Student: The target is a PaaI family thioesterase from Hyphomicrobiales: MSADIIPKGFKAFPHQEGYMALNGPYYLKDLGDGNFEYGFPSDDRHTNPNGVLHGGALFSFADSFLGHMIVTATGRHCATVTVTTEFVASAQAGSWIEGTAEIKKLTGRMAFINAEVSCKGELMLAVTGVFRLFGDV

The starting minibinder is: MTVVERIFEGIGYEDGDDSVTYAGNTFNKQDIKNMRINAKILQAKMEDGFDPDDPEDVKEFIDDALFALVEQYGASEEFALTVSAIHLDIVRQ

Computed backbone of the complex, before any changes:
Amino acid sequence: MSADIIPKGFKAFPHQEGYMALNGPYYLKDLGDGNFEYGFPSDDRHTNPNGVLHGGALFSFADSFLGHMIVTATGRHCATVTVTTEFVASAQAGSWIEGTAEIKKLTGRMAFINAEVSCKGELMLAVTGVFRLFGDV
Amino acid sequence: MTVVERIFEGIGYEDGDDSVTYAGNTFNKQDIKNMRINAKILQAKMEDGFDPDDPEDVKEFIDDALFALVEQYGASEEFALTVSAIHLDIVRQ
């Protein structure tokens, strides 16, 4: 591979252990003001038997960056209450996979967040999440 | 028994049911999915010390339920309020 597919300004997540280490590395670009772009370079580890990217790999990526955004915004660790996902499309391995998220509402104990996973501008995964927040304010 | 289990037992829902009728309301499969989301929210709050008899805690739950069920999951405001009242009544028992 003569060119790195990781776009300029992206750096690896600081803590990629456990399950994230199996599917990673995952990358982020800090846009300021609590906003981020997320991504990872897909490869054969992320494919299903038909050679296209596995929906589970895409969801695992989204779950990781949802947690990152919430922890970064609040300083508090969180746990999933519920997550709903729509699998809209897939892509071939070897592409840069993009992730974005938006916190829609924060309360004293809850975070409400949406996310999208895309490839080359095409939506692959839409995610709606409700998370509980731990610790004092 | 978890708060979610208490709620679904309290409304008379059995696994595999296409619908459930409770307190003059008939809830279809999609309604039941949305009710489970609301029950999970209440369960998370109760694990964090939510008091169903404290008006401020109840207001917070109703606000979060409206946001989740209406804004995120596309249910009606009437459904969100009805289901939240039912869930609060059950956990107060």

Tutor: All structures and binding effects here are computed predictions, not experimental findings.

Student: The binder's I41, in helix 2, rests against the target's M110 and V130. True or false: with I41R, predicted binding falls below that of the starting design.

Tutor: True, by a large margin. The variant finds no reliable position on the target. Arginine probably brings an unwelcome charge to a nonpolar patch. The start remains the working design.

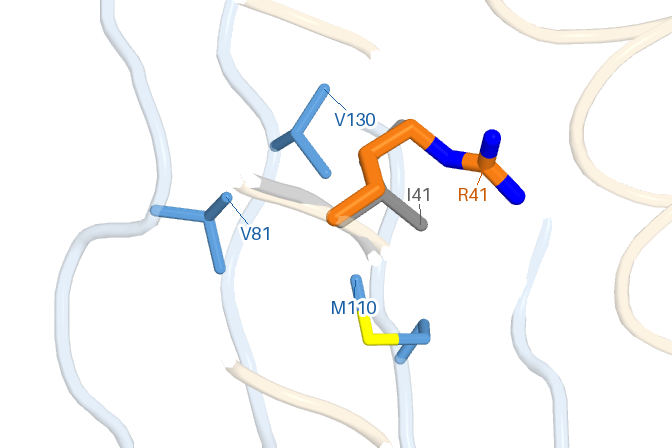
I41R, laid onto the earlier design's pose near V81, M110 and V130, with the old side chain gray, the new one orange and target residues blue. Dashes in these pictures mark polar contacts in a single prediction; the text follows the consensus of the predictions, so the two can differ.

Student: I37, also in helix 2, leans on the target's T82. What's the predicted verdict on I37S?

Tutor: Unfavorable: weaker binding, with an uncertain placement. Small, polar serine probably cannot cover the threonine as isoleucine does.

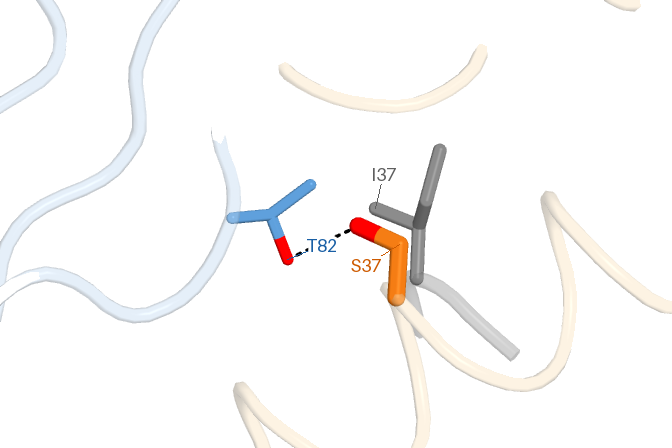
I37S beside the target's T82.

Student: Next, I41M comes with E60K in helix 3, where E60 only grazes the target's T107, G108 and R109. Claim: this variant is a better binder than the working design. Agree or disagree?

Tutor: Disagree; it is predicted to bind worse, and its position is unclear. Flexible methionine may fit M110 and V130 less snugly, or lysine may repel R109.

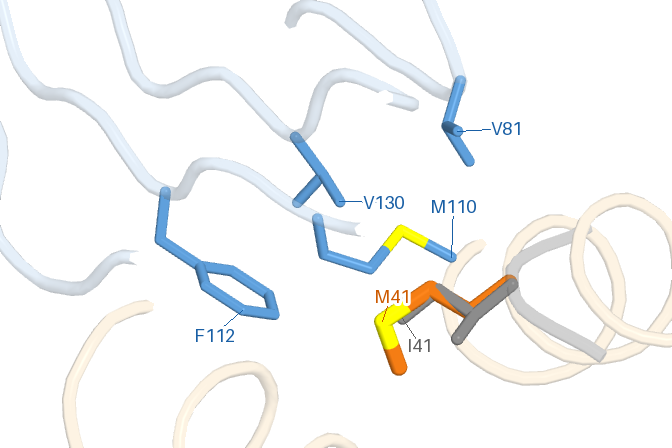
I41M near the target's V81, M110, F112 and V130.

Student: D48 in helix 2 forms a salt bridge with the target's R132, and lies against R109 with a backbone hydrogen bond. D64 in helix 3 pairs with the target's K105 and touches F112. True or false: D48S with D64K weakens predicted binding.

Tutor: True, greatly, and no dependable complex emerges. Removing two acids and adding a lysine probably suits this positively charged region poorly.

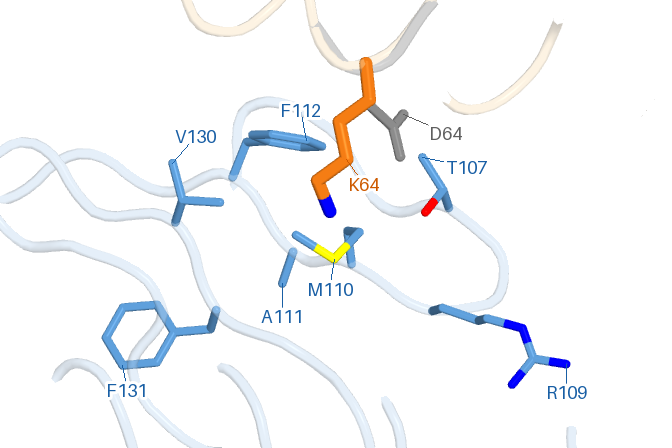
D64K, laid onto the earlier design's pose, near the target's T107, R109, M110 and F112.

Student: E47 in helix 2 also pairs with the target's R132, while F67 in helix 3 lies against its K104, K105 and F112. What's the verdict on E47L with F67L?

Tutor: Unfavorable: weaker predicted binding and an unsettled arrangement. Leucine can supply neither the charge nor the flat ring, and either loss could matter.

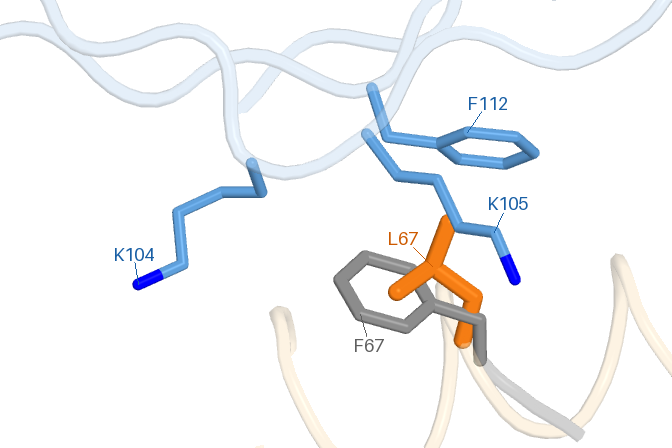
F67L near the target's K104, K105 and F112.

Student: Back to I37, which meets the target's T82. Claim: I37F makes a better binder. Agree or disagree?

Tutor: Disagree; modelled binding is worse, and the placement doubtful. Since serine also loses, this spot seems to favor a medium-sized nonpolar side chain.

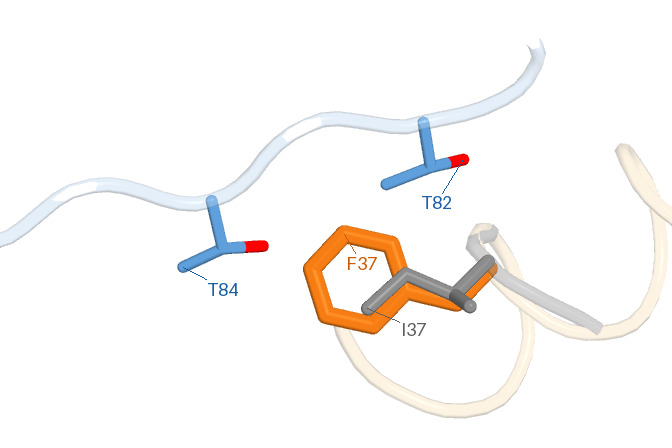
I37F beside the target's T82 and T84.

Student: Q72 in helix 3 touches the target's F112 and T128 and hydrogen-bonds to the backbone of G129. True or false: Q72M lowers predicted binding.

Tutor: False; it is predicted to bind better. M72 keeps F112 and T128 without the hydrogen bond, and the binder's A44 now reaches the target's V81. A nonpolar chain probably suits the F112 ring better than an amide does. Q72M enters the working design.

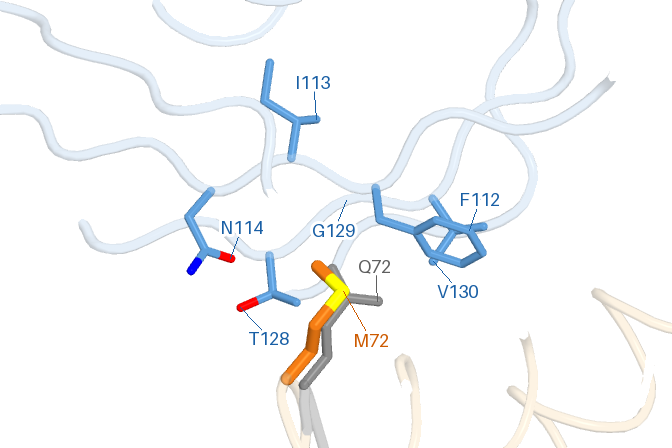
Q72M among the target's F112, I113, N114, T128, G129 and V130.

Student: What's the verdict on A44P with F67A? A44, in helix 2, touches the target's V81, and F67 meets its K104, K105 and F112.

Tutor: Indifferent: no real predicted change, so neither is kept. P44 touches the target's R132, and A67 retains K105 and F112. The binder's E60 gains a salt bridge to R109, while D64 trades K105 for T107 and M110. These shifts may offset the missing ring.

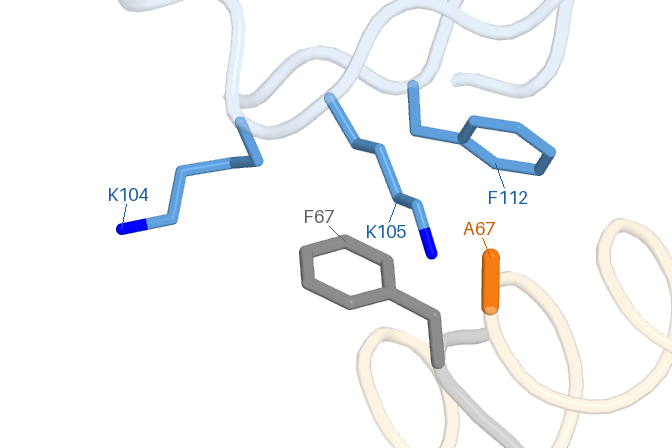
F67A near the target's K104, K105 and F112.

Student: D64 still meets the target's K105 and F112. Y73, in helix 3, lies against the target's T84 and T128, hydrogen-bonding to T84 and the T128 backbone. Claim: D64H with Y73L binds better. Agree or disagree?

Tutor: Disagree; it is expected to bind far worse, with no trustworthy position. An acid and a hydrogen-bonding ring vanish together, so their shares are unknown.

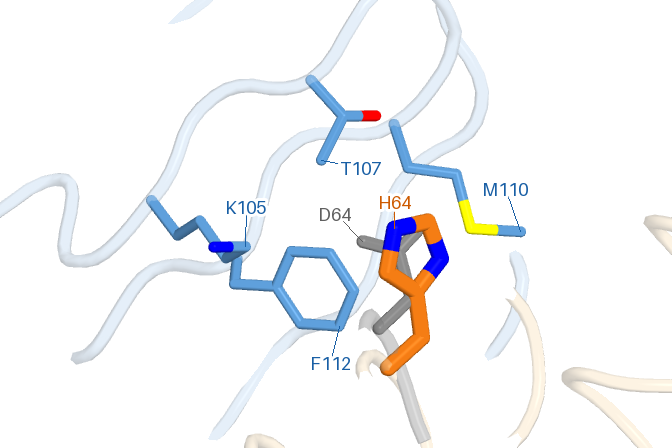
D64H near the target's K105, T107, M110 and F112.

Student: K40 in helix 2 just brushes the target's V81 and T82. True or false: K40F with F67L, again replacing the ring beside the target's F112, weakens predicted binding.

Tutor: True, sharply, and the binder cannot be placed with assurance. A rigid ring at 40 might crowd the target's strand, but F67L could contribute too.

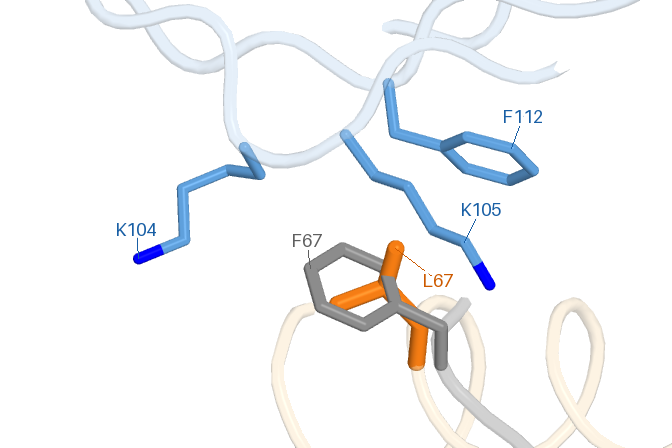
F67L beside the target's K104, K105 and F112.

Student: D15 sits in a binder loop without lasting target contact. What's the verdict on D15E?

Tutor: Indifferent: predicted binding is about the same. E15 keeps the charge and likewise makes no consistent contact, which probably explains it. The working design keeps D15.

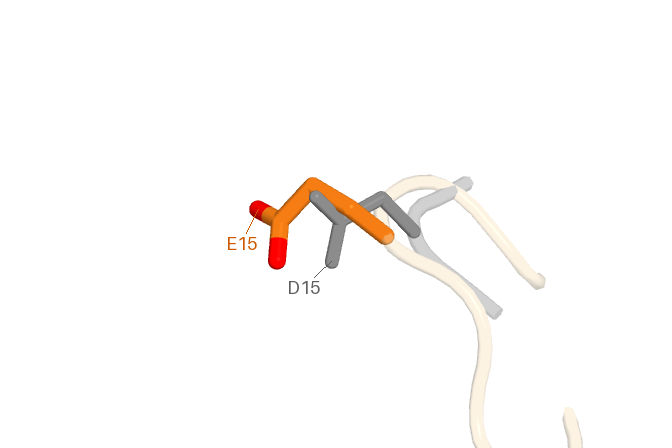
D15E, with no target residue close enough to be drawn.

Student: E60 skims the target's T107, and Y73 engages its T84 and T128. Claim: E60Y with Y73T makes a better binder. Agree or disagree?

Tutor: Disagree; the prediction is far worse, with no clear docking position. Threonine has a hydroxyl but probably lacks tyrosine's reach, and E60Y also removes an acid near the target's basic loop.

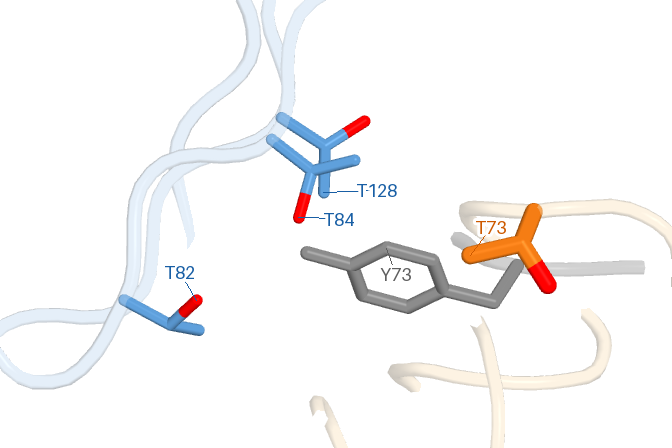
Y73T near the target's T82, T84 and T128.

Student: D48 contacts the target's R109 and R132, and D64 its K105 and F112. True or false: D48E with D64N lowers predicted binding.

Tutor: True, by a lot, and the complex is poorly defined. Both substitutions look conservative, yet the extra length at 48 or the lost charge at 64 may be enough.

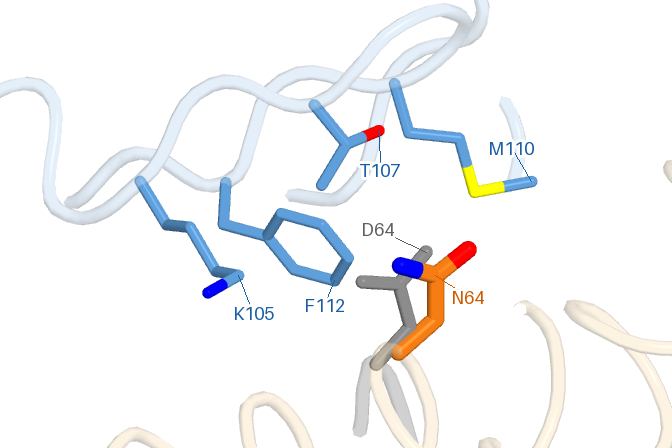
D64N near the target's K105, T107, M110 and F112.

Student: What's the verdict on F67L alone, at the spot facing the target's K104, K105 and F112?

Tutor: Unfavorable: weaker predicted binding. L67 touches the same residues, so the contacts don't explain it. Size alone seems insufficient too, since alanine is tolerated alongside A44P.

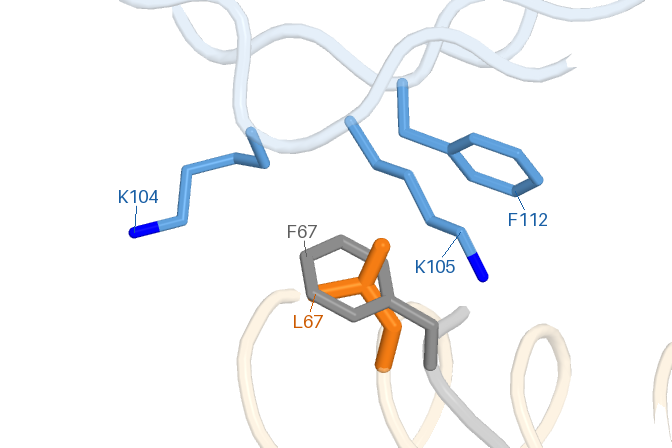
F67L against the target's K104, K105 and F112.

Student: K45 in helix 2 scarcely reaches the target's M110, and A80 in helix 4 has no regular target contact. Claim: K45F with A80T binds better. Agree or disagree?

Tutor: Agree; it is predicted to bind far better, and both join the working design. F45 lies against the target's R109, while T80 stays clear. The binder's D48 gains a salt bridge to R109, K40 settles on V81, A44 moves from V81 to R132, and D64 loses its bridge to K105. A ring plausibly suits arginine better than a like-charged lysine does, though the effect of A80T is not separated out.

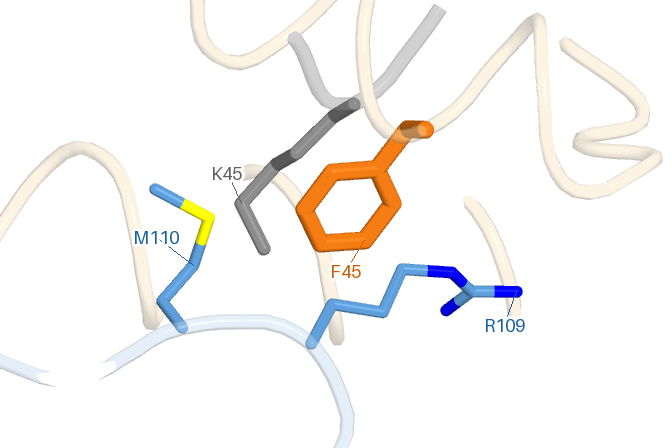
K45F beside the target's R109 and M110.

Student: D48 now bridges the target's R109 and R132. D64 hydrogen-bonds to the target's T107 and touches M110. True or false: D48E with D64S weakens predicted binding.

Tutor: True, substantially. E48 holds only R132, and S64 hardly reaches T107, M110 or F112. The binder's D57 picks up R109, but K40, M72 and Y73 lose contact with the target's V81, K104 and T82, respectively. The aspartates may position both helices.

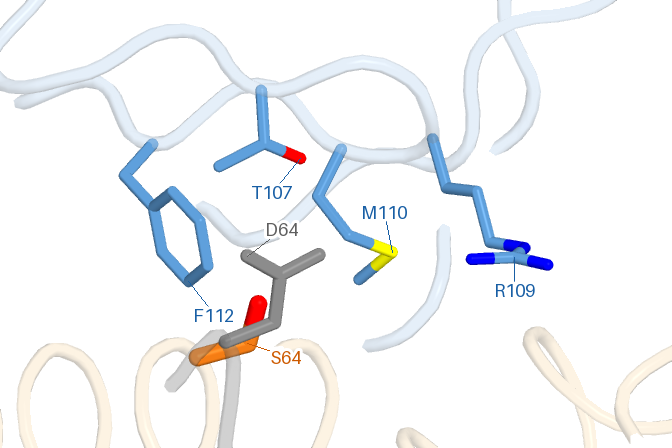
D64S near the target's T107, R109, M110 and F112.

Student: I37 rests on the target's T82, and K40 lies along its V81, hydrogen-bonding to the backbone. What's the verdict on I37N with K40I?

Tutor: Unfavorable: much weaker predicted binding. N37 nearly leaves T82, and I40 touches V81 without the hydrogen bond. The binder's Y73 gives up T84 for V130, and D48 gains a backbone hydrogen bond to R109. Polarity at 37 or the missing amine at 40 may loosen the fit along this strand.

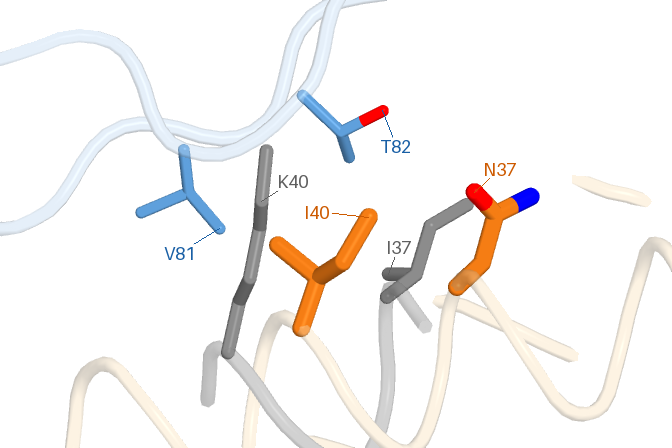
K40I and I37N beside the target's V81 and T82.

Student: F45 covers the target's R109, and D64 meets its T107 and M110. Claim: F45M with D64E binds better. Agree or disagree?

Tutor: Disagree; modelled binding is far worse. M45 still touches R109, E64 keeps its partners and adds F112, and D48 gains a backbone hydrogen bond to R109. However, the binder's K40, I41 and Y73 slip off the target's V81, M110 and T82, respectively. Losing the ring or lengthening the acid may shift the helices.

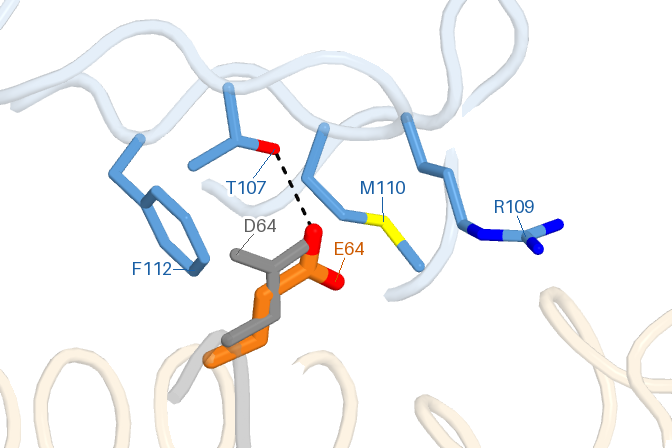
D64E near the target's T107, R109, M110 and F112.

Student: F67 still faces the target's K104, K105 and F112. True or false: F67L weakens predicted binding in this working design.

Tutor: True, and the loss is large, leaving no convincing placement. Leucine's branched shape may fit poorly here, so F67 stays.

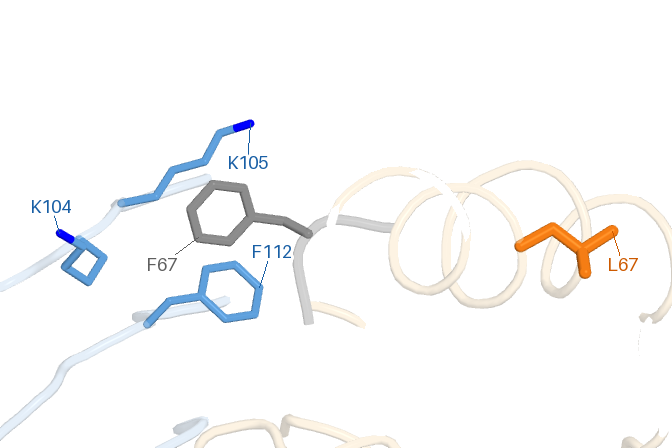
F67L, laid onto the earlier design's pose, near the target's K104, K105 and F112.

Student: Which design is best overall?

Tutor: The one carrying Q72M, K45F and A80T, predicted to bind far better than the start through a well-defined interface: MTVVERIFEGIGYEDGDDSVTYAGNTFNKQDIKNMRINAKILQAFMEDGFDPDDPEDVKEFIDDALFALVEMYGASEEFTLTVSAIHLDIVRQ

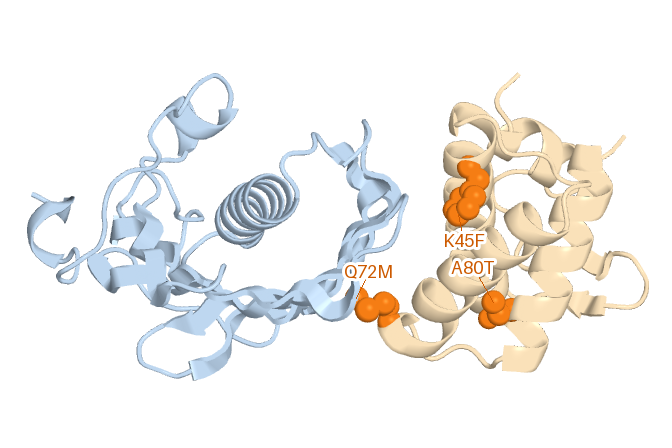
The whole final complex, with the target pale blue, the binder pale orange and side chains that differ from the start as orange spheres.

Student: What does this target want from a binder?

Tutor: The predictions favor nonpolar side chains from helices 2 and 3 across the target's strands: I37 on T82, I41 on M110, and F67, A68 and M72 around F112. The binder's Y73 and K40 add hydrogen bonds to the target's T84 and V81 backbone.

They also favor acids facing the target's arginines, with E47 and D48 at R132 and D48 and E60 at R109. The binder's F45 offers R109 a ring, and D64 hydrogen-bonds to T107. Support for these positions, as for 40 and 73, comes from paired substitutions, so individual roles are less certain.

The predictions argue against arginine at 41, serine or phenylalanine at 37, leucine at 67, and replacing the aspartates at 48 and 64 together, even with close relatives.